Engineer: The target is D-lactate dehydrogenase from Chryseobacterium, possibly just one domain: MKVIIYNINQEDKKLLALANRKKHKITIITSPLDETTVYFADSKDVVILTDHISPEIIELLSSLNIKYLLFDSDELSPAETSLIKNKGFTFIQIKNSDQKPKAFQIIDILDEWEKSDKDHSERK

The starting antibody Fv is: VH: EVQLLESGGGVVQPGGSLRLSCAASGFTFSRFSMNWVRQAPGRGLEWVSAIGVLGRKIYYADSVKGRFTISRDNSKNTLYLQMNSLRAEDTAVYYCAKLSPAEHGDELPPVLDYWGQGTLVTVSS VL: DIVMTQSPLSLPVTPGEPASISCRSSQSLLANDGDSYLDWYLQKPGQSPQLLIYLASKRFSGVPDRFSGSGSGTDFTLKISRVEAEDVGVYYCMQMFRTPHTFGQGTRLEIK

Predicted starting complex, target first:
Amino acid sequence: MKVIIYNINQEDKKLLALANRKKHKITIITSPLDETTVYFADSKDVVILTDHISPEIIELLSSLNIKYLLFDSDELSPAETSLIKNKGFTFIQIKNSDQKPKAFQIIDILDEWEKSDKDHSERK
Amino acid sequence: EVQLLESGGGVVQPGGSLRLSCAASGFTFSRFSMNWVRQAPGRGLEWVSAIGVLGRKIYYADSVKGRFTISRDNSKNTLYLQMNSLRAEDTAVYYCAKLSPAEHGDELPPVLDYWGQGTLVTVSS
Amino acid sequence: DIVMTQSPLSLPVTPGEPASISCRSSQSLLANDGDSYLDWYLQKPGQSPQLLIYLASKRFSGVPDRFSGSGSGTDFTLKISRVEAEDVGVYYCMQMFRTPHTFGQGTRLEIK
């Protein structure tokens, strides 16, 4: 899948590259997701976020045919969740876990979404 | 091809005002953050201001804050700089520049990849 | 504001010889992502600036491989392995670490 990640730190960048093993095409944006950088996500399948997202940015992303959002943040409000769902995104929030590093959780989610897309396309 | 064309420069007295325009073509203007950078005659480059795609994230250099106003009209593919309370030290060639992701590699930082030809502002009595 | 200091300010070279330009920042440009946010520009005579190097060491599209950048944190270097006549102009370093963004004073490269 074509994946874009905003505002990732050096340790997480290294772990994600190790976990990914060149499986997904991961693009790193070295700035936060805001109106300066939102259109860098054009033509991507998945946006990975480490910060809150404003309603205006959700609206702009919805115009780019983004299918999936992955949140690496500790909270989304019920209002934020409802807005994201209403725009037609499929999304998951990753929580910290002692059982698996989040870089590997991200790759598992990407693999699951890629498999789901392939199964749907083959049934047509 | 990307093209940026500045206009609206001229001679003005101290305390006066000018409005600069930057006409954009060859790319989807509404999808890119835009910047102003200036160069005093025989001097180096100075970053002036930046504006996001919605016109809401706006930044200024301290030397112009409160006197200059950056804006954009996405329906006209045009960037603006309203300059008020002009001073002699504002005399410069003013460039508009496009902020884009760098095109190669796994990390694509924002860079100023295309610049216009500039318009001269002269502030003198 | 982050102050950017270039040396030398004037650099006469013979065609075919190497050239080296230093840039220092008053504060570290090294971000949490492990990259240093330092760009290099060339302004040829009568032209607008053009991007050469970003993230201290990465060549922008279409830039010849005789240009290279190095350094991290506060100390950065631009090198030209063999200077050509078309390389004449003023070279600027620029920090992209935080607003307000700032440039070095420029290094004028001239053919002697």

Analyst: All structures and binding effects here are computed rather than measured.

Engineer: Numbering each chain sequentially, heavy Ser33 rests against target Thr36, and heavy Gly55 hydrogen-bonds through its backbone to target Glu35. How does heavy p.Ser33Val + p.Gly55Leu compare with the start?

Analyst: Predicted binding is far worse, and no reliable complex emerges. Both side chains grow, so crowding is plausible, but either could be responsible.

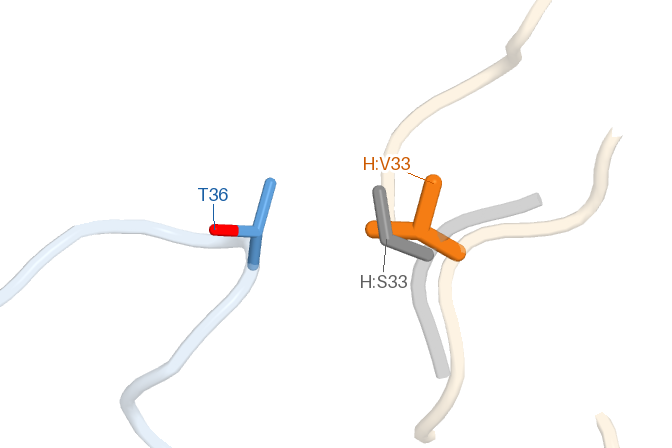
Heavy p.Ser33Val beside target Thr36, with the old side chain gray, the new one orange and target residues blue. Dashes in these pictures mark polar contacts in a single prediction; a bond that most other predictions lack is treated as absent in the text.

Engineer: Heavy Lys57 touches target Glu35 and bonds to it through its backbone; light Asn32 shares a backbone hydrogen bond with target Gln10. Does heavy p.Lys57Leu + light p.Asn32Arg make a better binder?

Analyst: Yes, by prediction, and it becomes the current lead. The old contacts survive, while Leu57 adds packing against target Asp34 and Arg32 against target Asn9. Either addition could explain the gain.

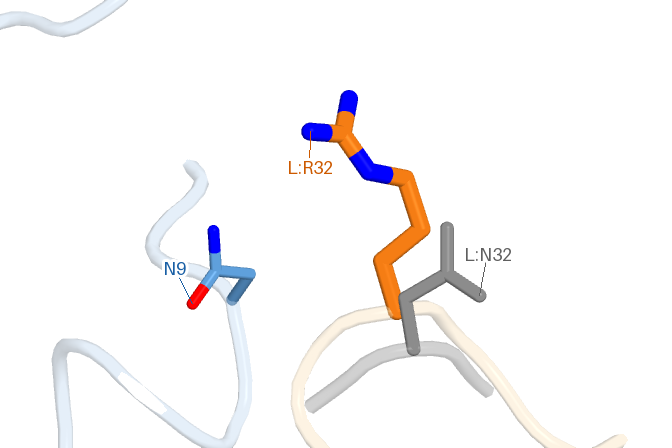
Light p.Asn32Arg beside target Asn9.

Engineer: Heavy Val53 lies against target Glu35 and Tyr39, with backbone hydrogen bonds to Glu35. Does p.Val53Ile favour binding or disfavour it?

Analyst: The prediction disfavours it. Isoleucine keeps the packing but loses the backbone-to-backbone bond with Glu35, perhaps because its extra carbon nudges the loop away.

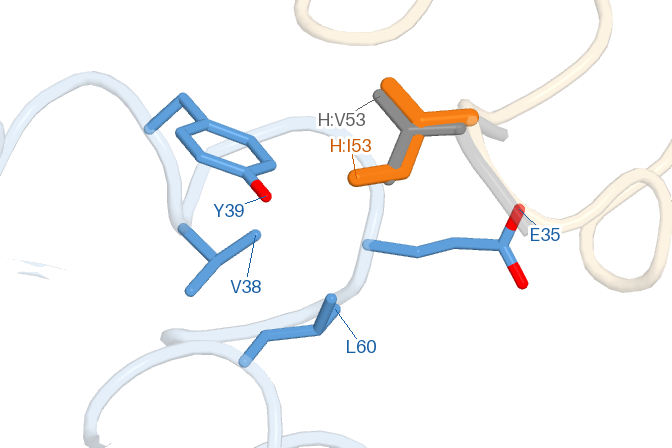
Heavy p.Val53Ile among target Glu35, Val38, Tyr39 and Leu60.

Engineer: Heavy Leu54 contacts target Glu35 and Leu60, and light Gly34 grazes target Gln10. Can I order heavy p.Leu54Arg + light p.Gly34Lys without losing binding?

Analyst: No, predicted binding drops sharply, leaving no dependable placement. Arginine may suit the greasy Leu60 poorly, or the light loop may need glycine's flexibility.

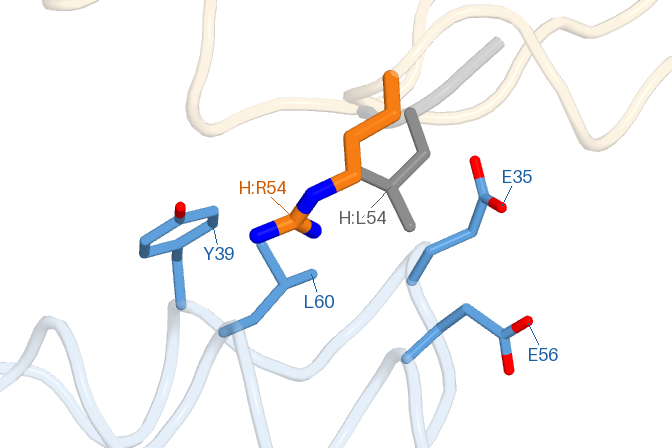
Heavy p.Leu54Arg, overlaid on the earlier pose, near target Glu35, Tyr39, Glu56 and Leu60.

Engineer: Heavy Pro101 sits against target Phe40. Light Asp33 touches target Thr30 and bonds through its backbone to target Lys13. How does heavy p.Pro101Gly + light p.Asp33Ser compare with the current lead?

Analyst: It is predicted to bind far worse, with no trustworthy arrangement. Losing proline's rigid ring beside Phe40 could be costly, though the serine may contribute.

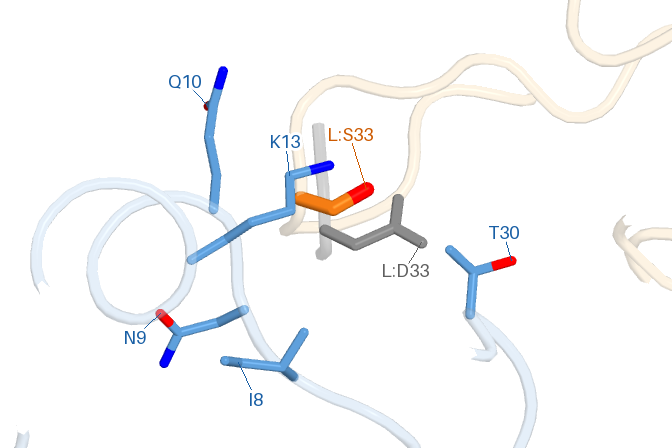
Light p.Asp33Ser, overlaid on the earlier pose, near target Gln10, Lys13 and Thr30.

Engineer: Heavy Leu99 and Ser100 only brush target Thr36 and Phe40, respectively. Does p.Leu99Phe + p.Ser100Asn improve the binder?

Analyst: No, the prediction is much worse and the binding mode uncertain. Such faint contacts explain little; these residues may instead support the shape of CDR-H3.

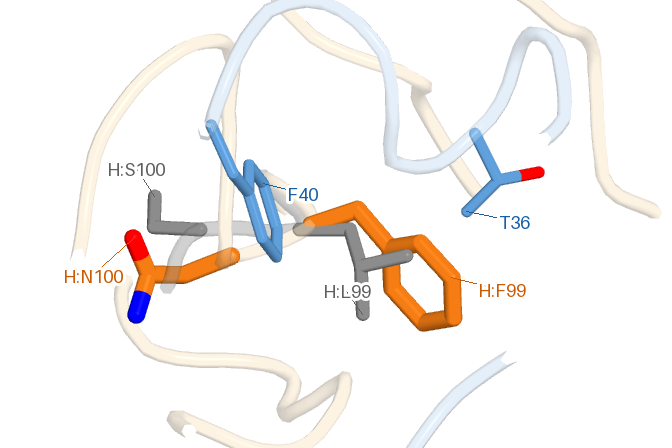
Heavy p.Leu99Phe + p.Ser100Asn, overlaid on the earlier pose, near target Thr36 and Phe40.

Engineer: Heavy Leu57 lies along target Asp34 and Glu35, and light Gly34 skims target Gln10. Is heavy p.Leu57Ile + light p.Gly34His favourable?

Analyst: It is predicted to be unfavourable. Ile57 keeps leucine's contacts and His34 presses more closely on Gln10, so the contacts don't explain the decline.

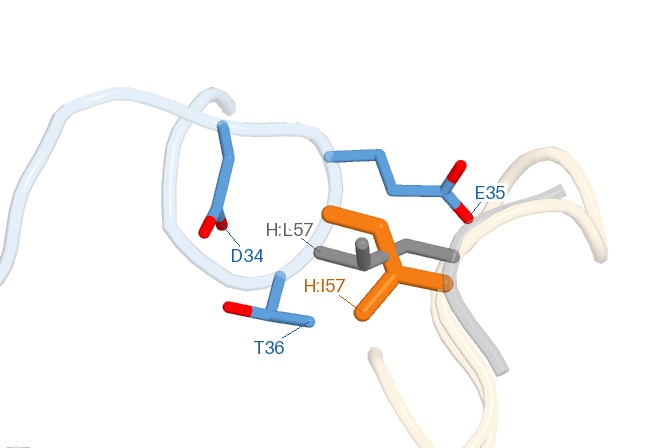
Heavy p.Leu57Ile near target Asp34, Glu35 and Thr36.

Engineer: Starting from that same leucine against target Asp34 and Glu35, can I safely order heavy p.Leu57Trp alone?

Analyst: No, binding is expected to drop. The contacts are unchanged and offer no explanation, but the large ring evidently brings no advantage.

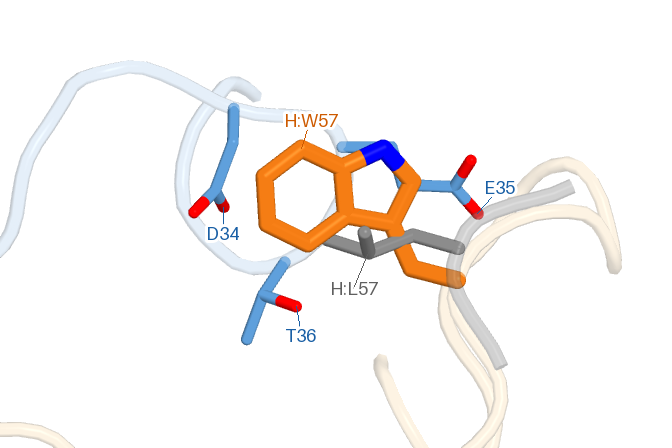
Heavy p.Leu57Trp near target Asp34, Glu35 and Thr36.

Engineer: Heavy Leu54 touches target Glu35 and Leu60, with a backbone bond to Glu35. How does p.Leu54Phe compare?

Analyst: Predicted binding is worse than the current lead's. Phenylalanine retains those contacts and also reaches target Glu56. Leucine's smaller, nonpolar shape probably fits better.

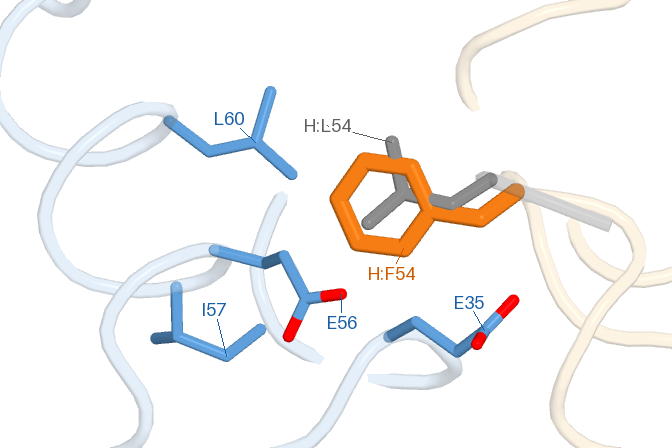
Heavy p.Leu54Phe among target Glu35, Glu56, Ile57 and Leu60.

Engineer: Heavy Ser30 makes only glancing contact with target Tyr39. Does p.Ser30Ala give a better binder?

Analyst: No, it is predicted to be about the same, so serine stays. Alanine is just as peripheral, suggesting the hydroxyl contributes little.

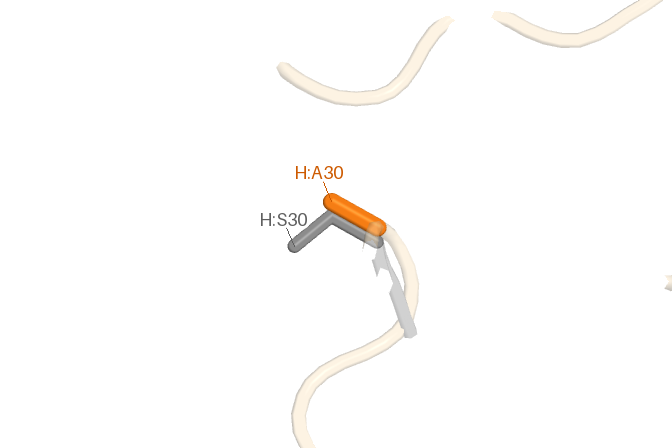
Heavy p.Ser30Ala, with no target residue close enough to draw.

Engineer: Heavy Pro101 rests on target Phe40. Does p.Pro101Arg alone favour binding?

Analyst: The prediction strongly disfavours it and yields no credible complex. This isolates the position: proline probably supplies both a nonpolar face for Phe40 and loop rigidity, which neither arginine nor glycine reproduces.

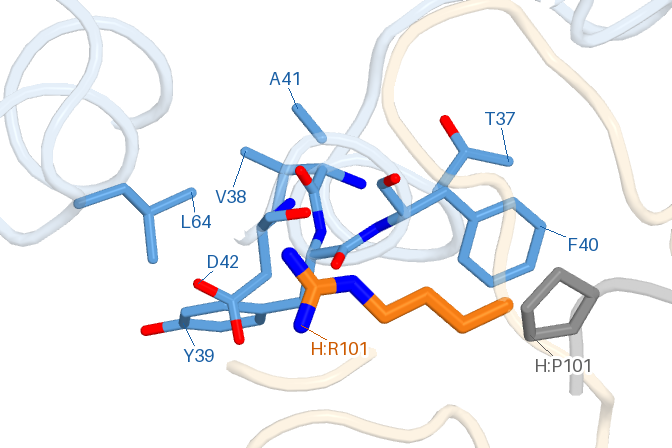
Heavy p.Pro101Arg, overlaid on the earlier pose, near target Tyr39, Phe40 and Asp42.

Engineer: Heavy Arg56 forms a salt bridge with target Glu56 and a backbone bond to target Glu35. Can I order heavy p.Arg56Ser + p.Pro101Arg, which also replaces the proline against target Phe40, without losing binding?

Analyst: No, expect a large drop, with the placement unresolved. The proline replacement does that alone, so this says little about Ser56.

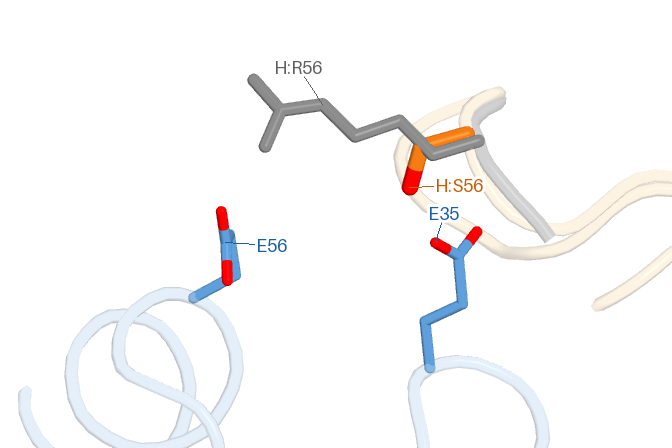
Heavy p.Arg56Ser, overlaid on the earlier pose, near target Glu35 and Glu56.

Engineer: Light Asp35 forms a salt bridge with target Lys13. How does p.Asp35Asn compare with the current lead?

Analyst: It is predicted to bind better and takes over as lead. Asn35 only grazes target Lys13 and Thr30, and light Asp33 loses its packing against Thr30. However, heavy Glu107 settles against target Lys13, Ile28 and Thr30. Removing one charge may relieve repulsion among the binder's acidic residues around that lysine.

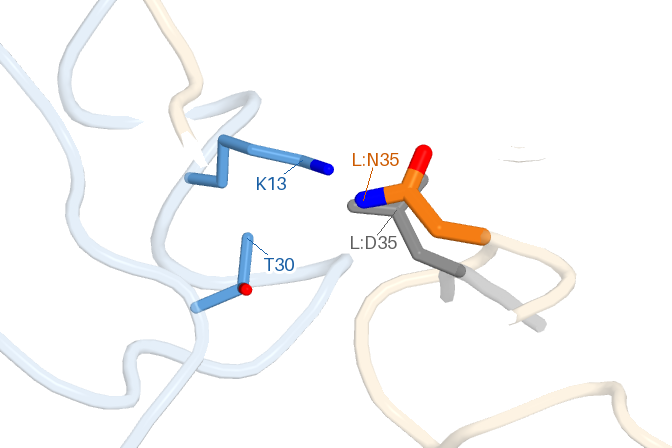
Light p.Asp35Asn near target Lys13 and Thr30.

Engineer: Light Tyr37 lies against target Thr30, hydrogen-bonding to its side chain and backbone. Does p.Tyr37Met make a better binder?

Analyst: Yes, the prediction improves, and this becomes the current lead. Methionine merely brushes target Thr30 and Ser31, and heavy Glu107 and Leu108 lose contacts with Thr30. Meanwhile, light Asp33 gains packing against target Ile8 and Thr30, plus a backbone bond with Ile8. The slimmer side chain may let CDR-L1 seat more closely.

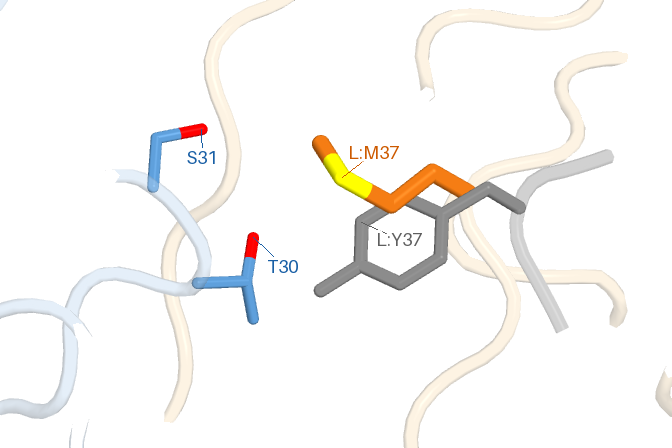
Light p.Tyr37Met near target Thr30 and Ser31.

Engineer: Light Arg32 now contacts target Asn7, Asn9 and Gln10 and forms a salt bridge with target Asp51. Light Asp33 contacts target Ile8, Lys13 and Thr30. Is p.Arg32His + p.Asp33Tyr favourable?

Analyst: No, the prediction disfavours it. New hydrogen bonds form to Asn7 and Thr30, but the Asp51 bridge and the Ile8 contacts disappear. Either loss might outweigh those gains.

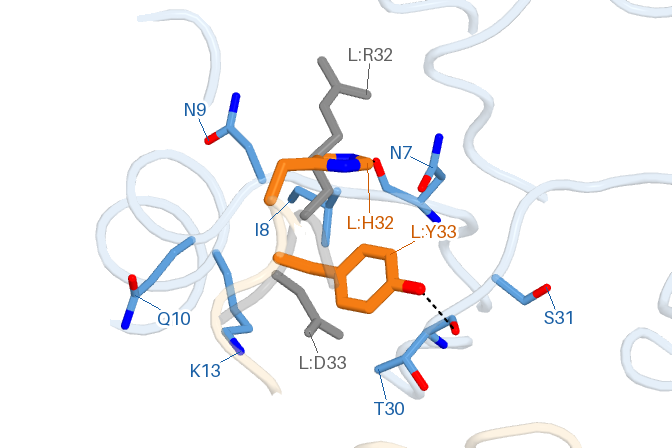
Light p.Arg32His + p.Asp33Tyr near target Asn7, Ile8, Asn9, Gln10, Lys13 and Thr30.

Engineer: Heavy Arg56 still pairs with target Glu56 and bonds to target Glu35. Can I order p.Arg56Phe without losing binding?

Analyst: Yes, predicted binding holds steady, though the current lead stays. Phenylalanine keeps the backbone bond and lies against Glu56, while heavy Leu108 regains a backbone bond with target Thr30. The salt bridge appears replaceable.

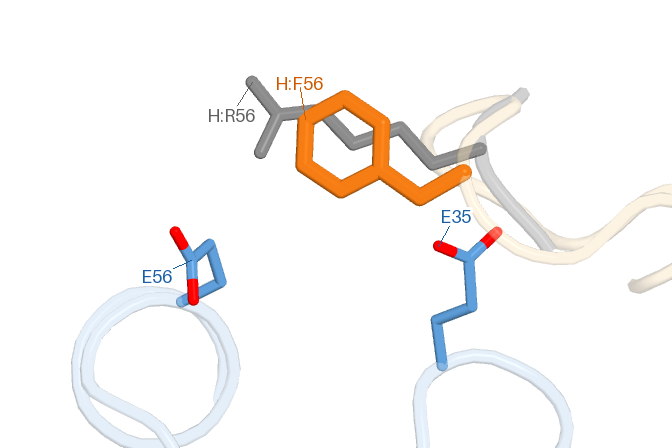
Heavy p.Arg56Phe near target Glu35 and Glu56.

Engineer: Heavy Ser33 rests against target Thr36, and heavy Pro109 skims target Thr30 and Phe40. How does p.Ser33Ala + p.Pro109Gly compare?

Analyst: It is predicted to bind better and becomes the lead. Ala33 keeps the Thr36 contact, while Gly109 has no lasting contact. Heavy Glu103 gains a hydrogen bond to target Thr27, and heavy Leu108 gains packing against target Ile29 and a backbone bond with Thr30. Heavy Glu107 and Pro110 lose touch with target Ile28 and Ser31, respectively. Glycine may let CDR-H3 resettle, but alanine could share the credit.

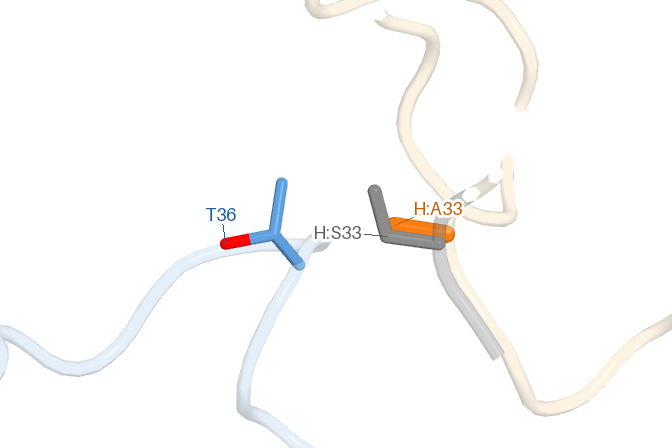
Heavy p.Ser33Ala beside target Thr36.

Engineer: Which design is best overall?

Analyst: That last variant, predicted to bind far better than the start. It carries heavy p.Ser33Ala + p.Lys57Leu + p.Pro109Gly and light p.Asn32Arg + p.Asp35Asn + p.Tyr37Met.

Its sequence is: VH: EVQLLESGGGVVQPGGSLRLSCAASGFTFSRFAMNWVRQAPGRGLEWVSAIGVLGRLIYYADSVKGRFTISRDNSKNTLYLQMNSLRAEDTAVYYCAKLSPAEHGDELGPVLDYWGQGTLVTVSS VL: DIVMTQSPLSLPVTPGEPASISCRSSQSLLARDGNSMLDWYLQKPGQSPQLLIYLASKRFSGVPDRFSGSGSGTDFTLKISRVEAEDVGVYYCMQMFRTPHTFGQGTRLEIK

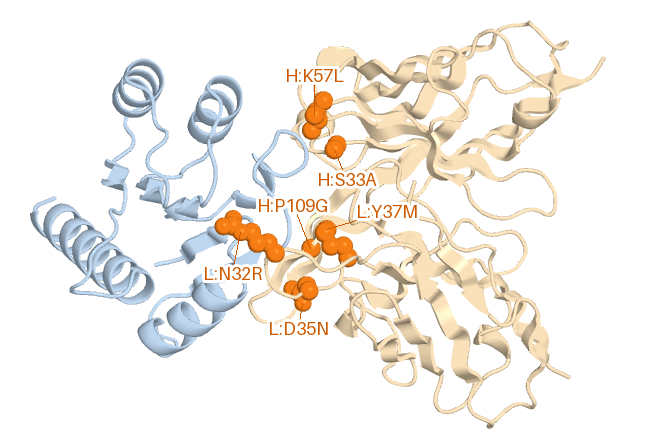
The final complex, with the target pale blue, the binder pale orange and side chains that differ from the start as orange spheres.

Engineer: What does this target want from a binder?

Analyst: The predictions favour backbone hydrogen bonds supported by well-fitted side chains. Heavy residues 53 to 57 hold target Glu35 through their backbone, preferring valine at 53 and leucine at 54 and 57; position 56 accepts arginine or phenylalanine. Small heavy Ala33 meets target Thr36. Heavy Pro101, Leu108 and Pro110 give target Phe40 nonpolar partners, while heavy Asp106 and Leu108 pair backbones with target Ile28. Heavy Arg31, Asp106 and Glu107 complement the charges of target Asp42, Lys25 and Lys13, respectively.

On the light chain, the predictions favour keeping Arg32 and Asp33 along target residues 7 to 13, with neutral asparagine at 35 and flexible methionine at 37 beside target Thr30.

They argue against enlarging heavy 53, 54 or 57, or giving up heavy Pro101. Replacing heavy Gly55, Leu99, Ser100 or light Gly34 also looks risky, though those changes appear only in pairs. A salt bridge or side-chain hydrogen bond can be worth surrendering when neighbouring residues then fit better.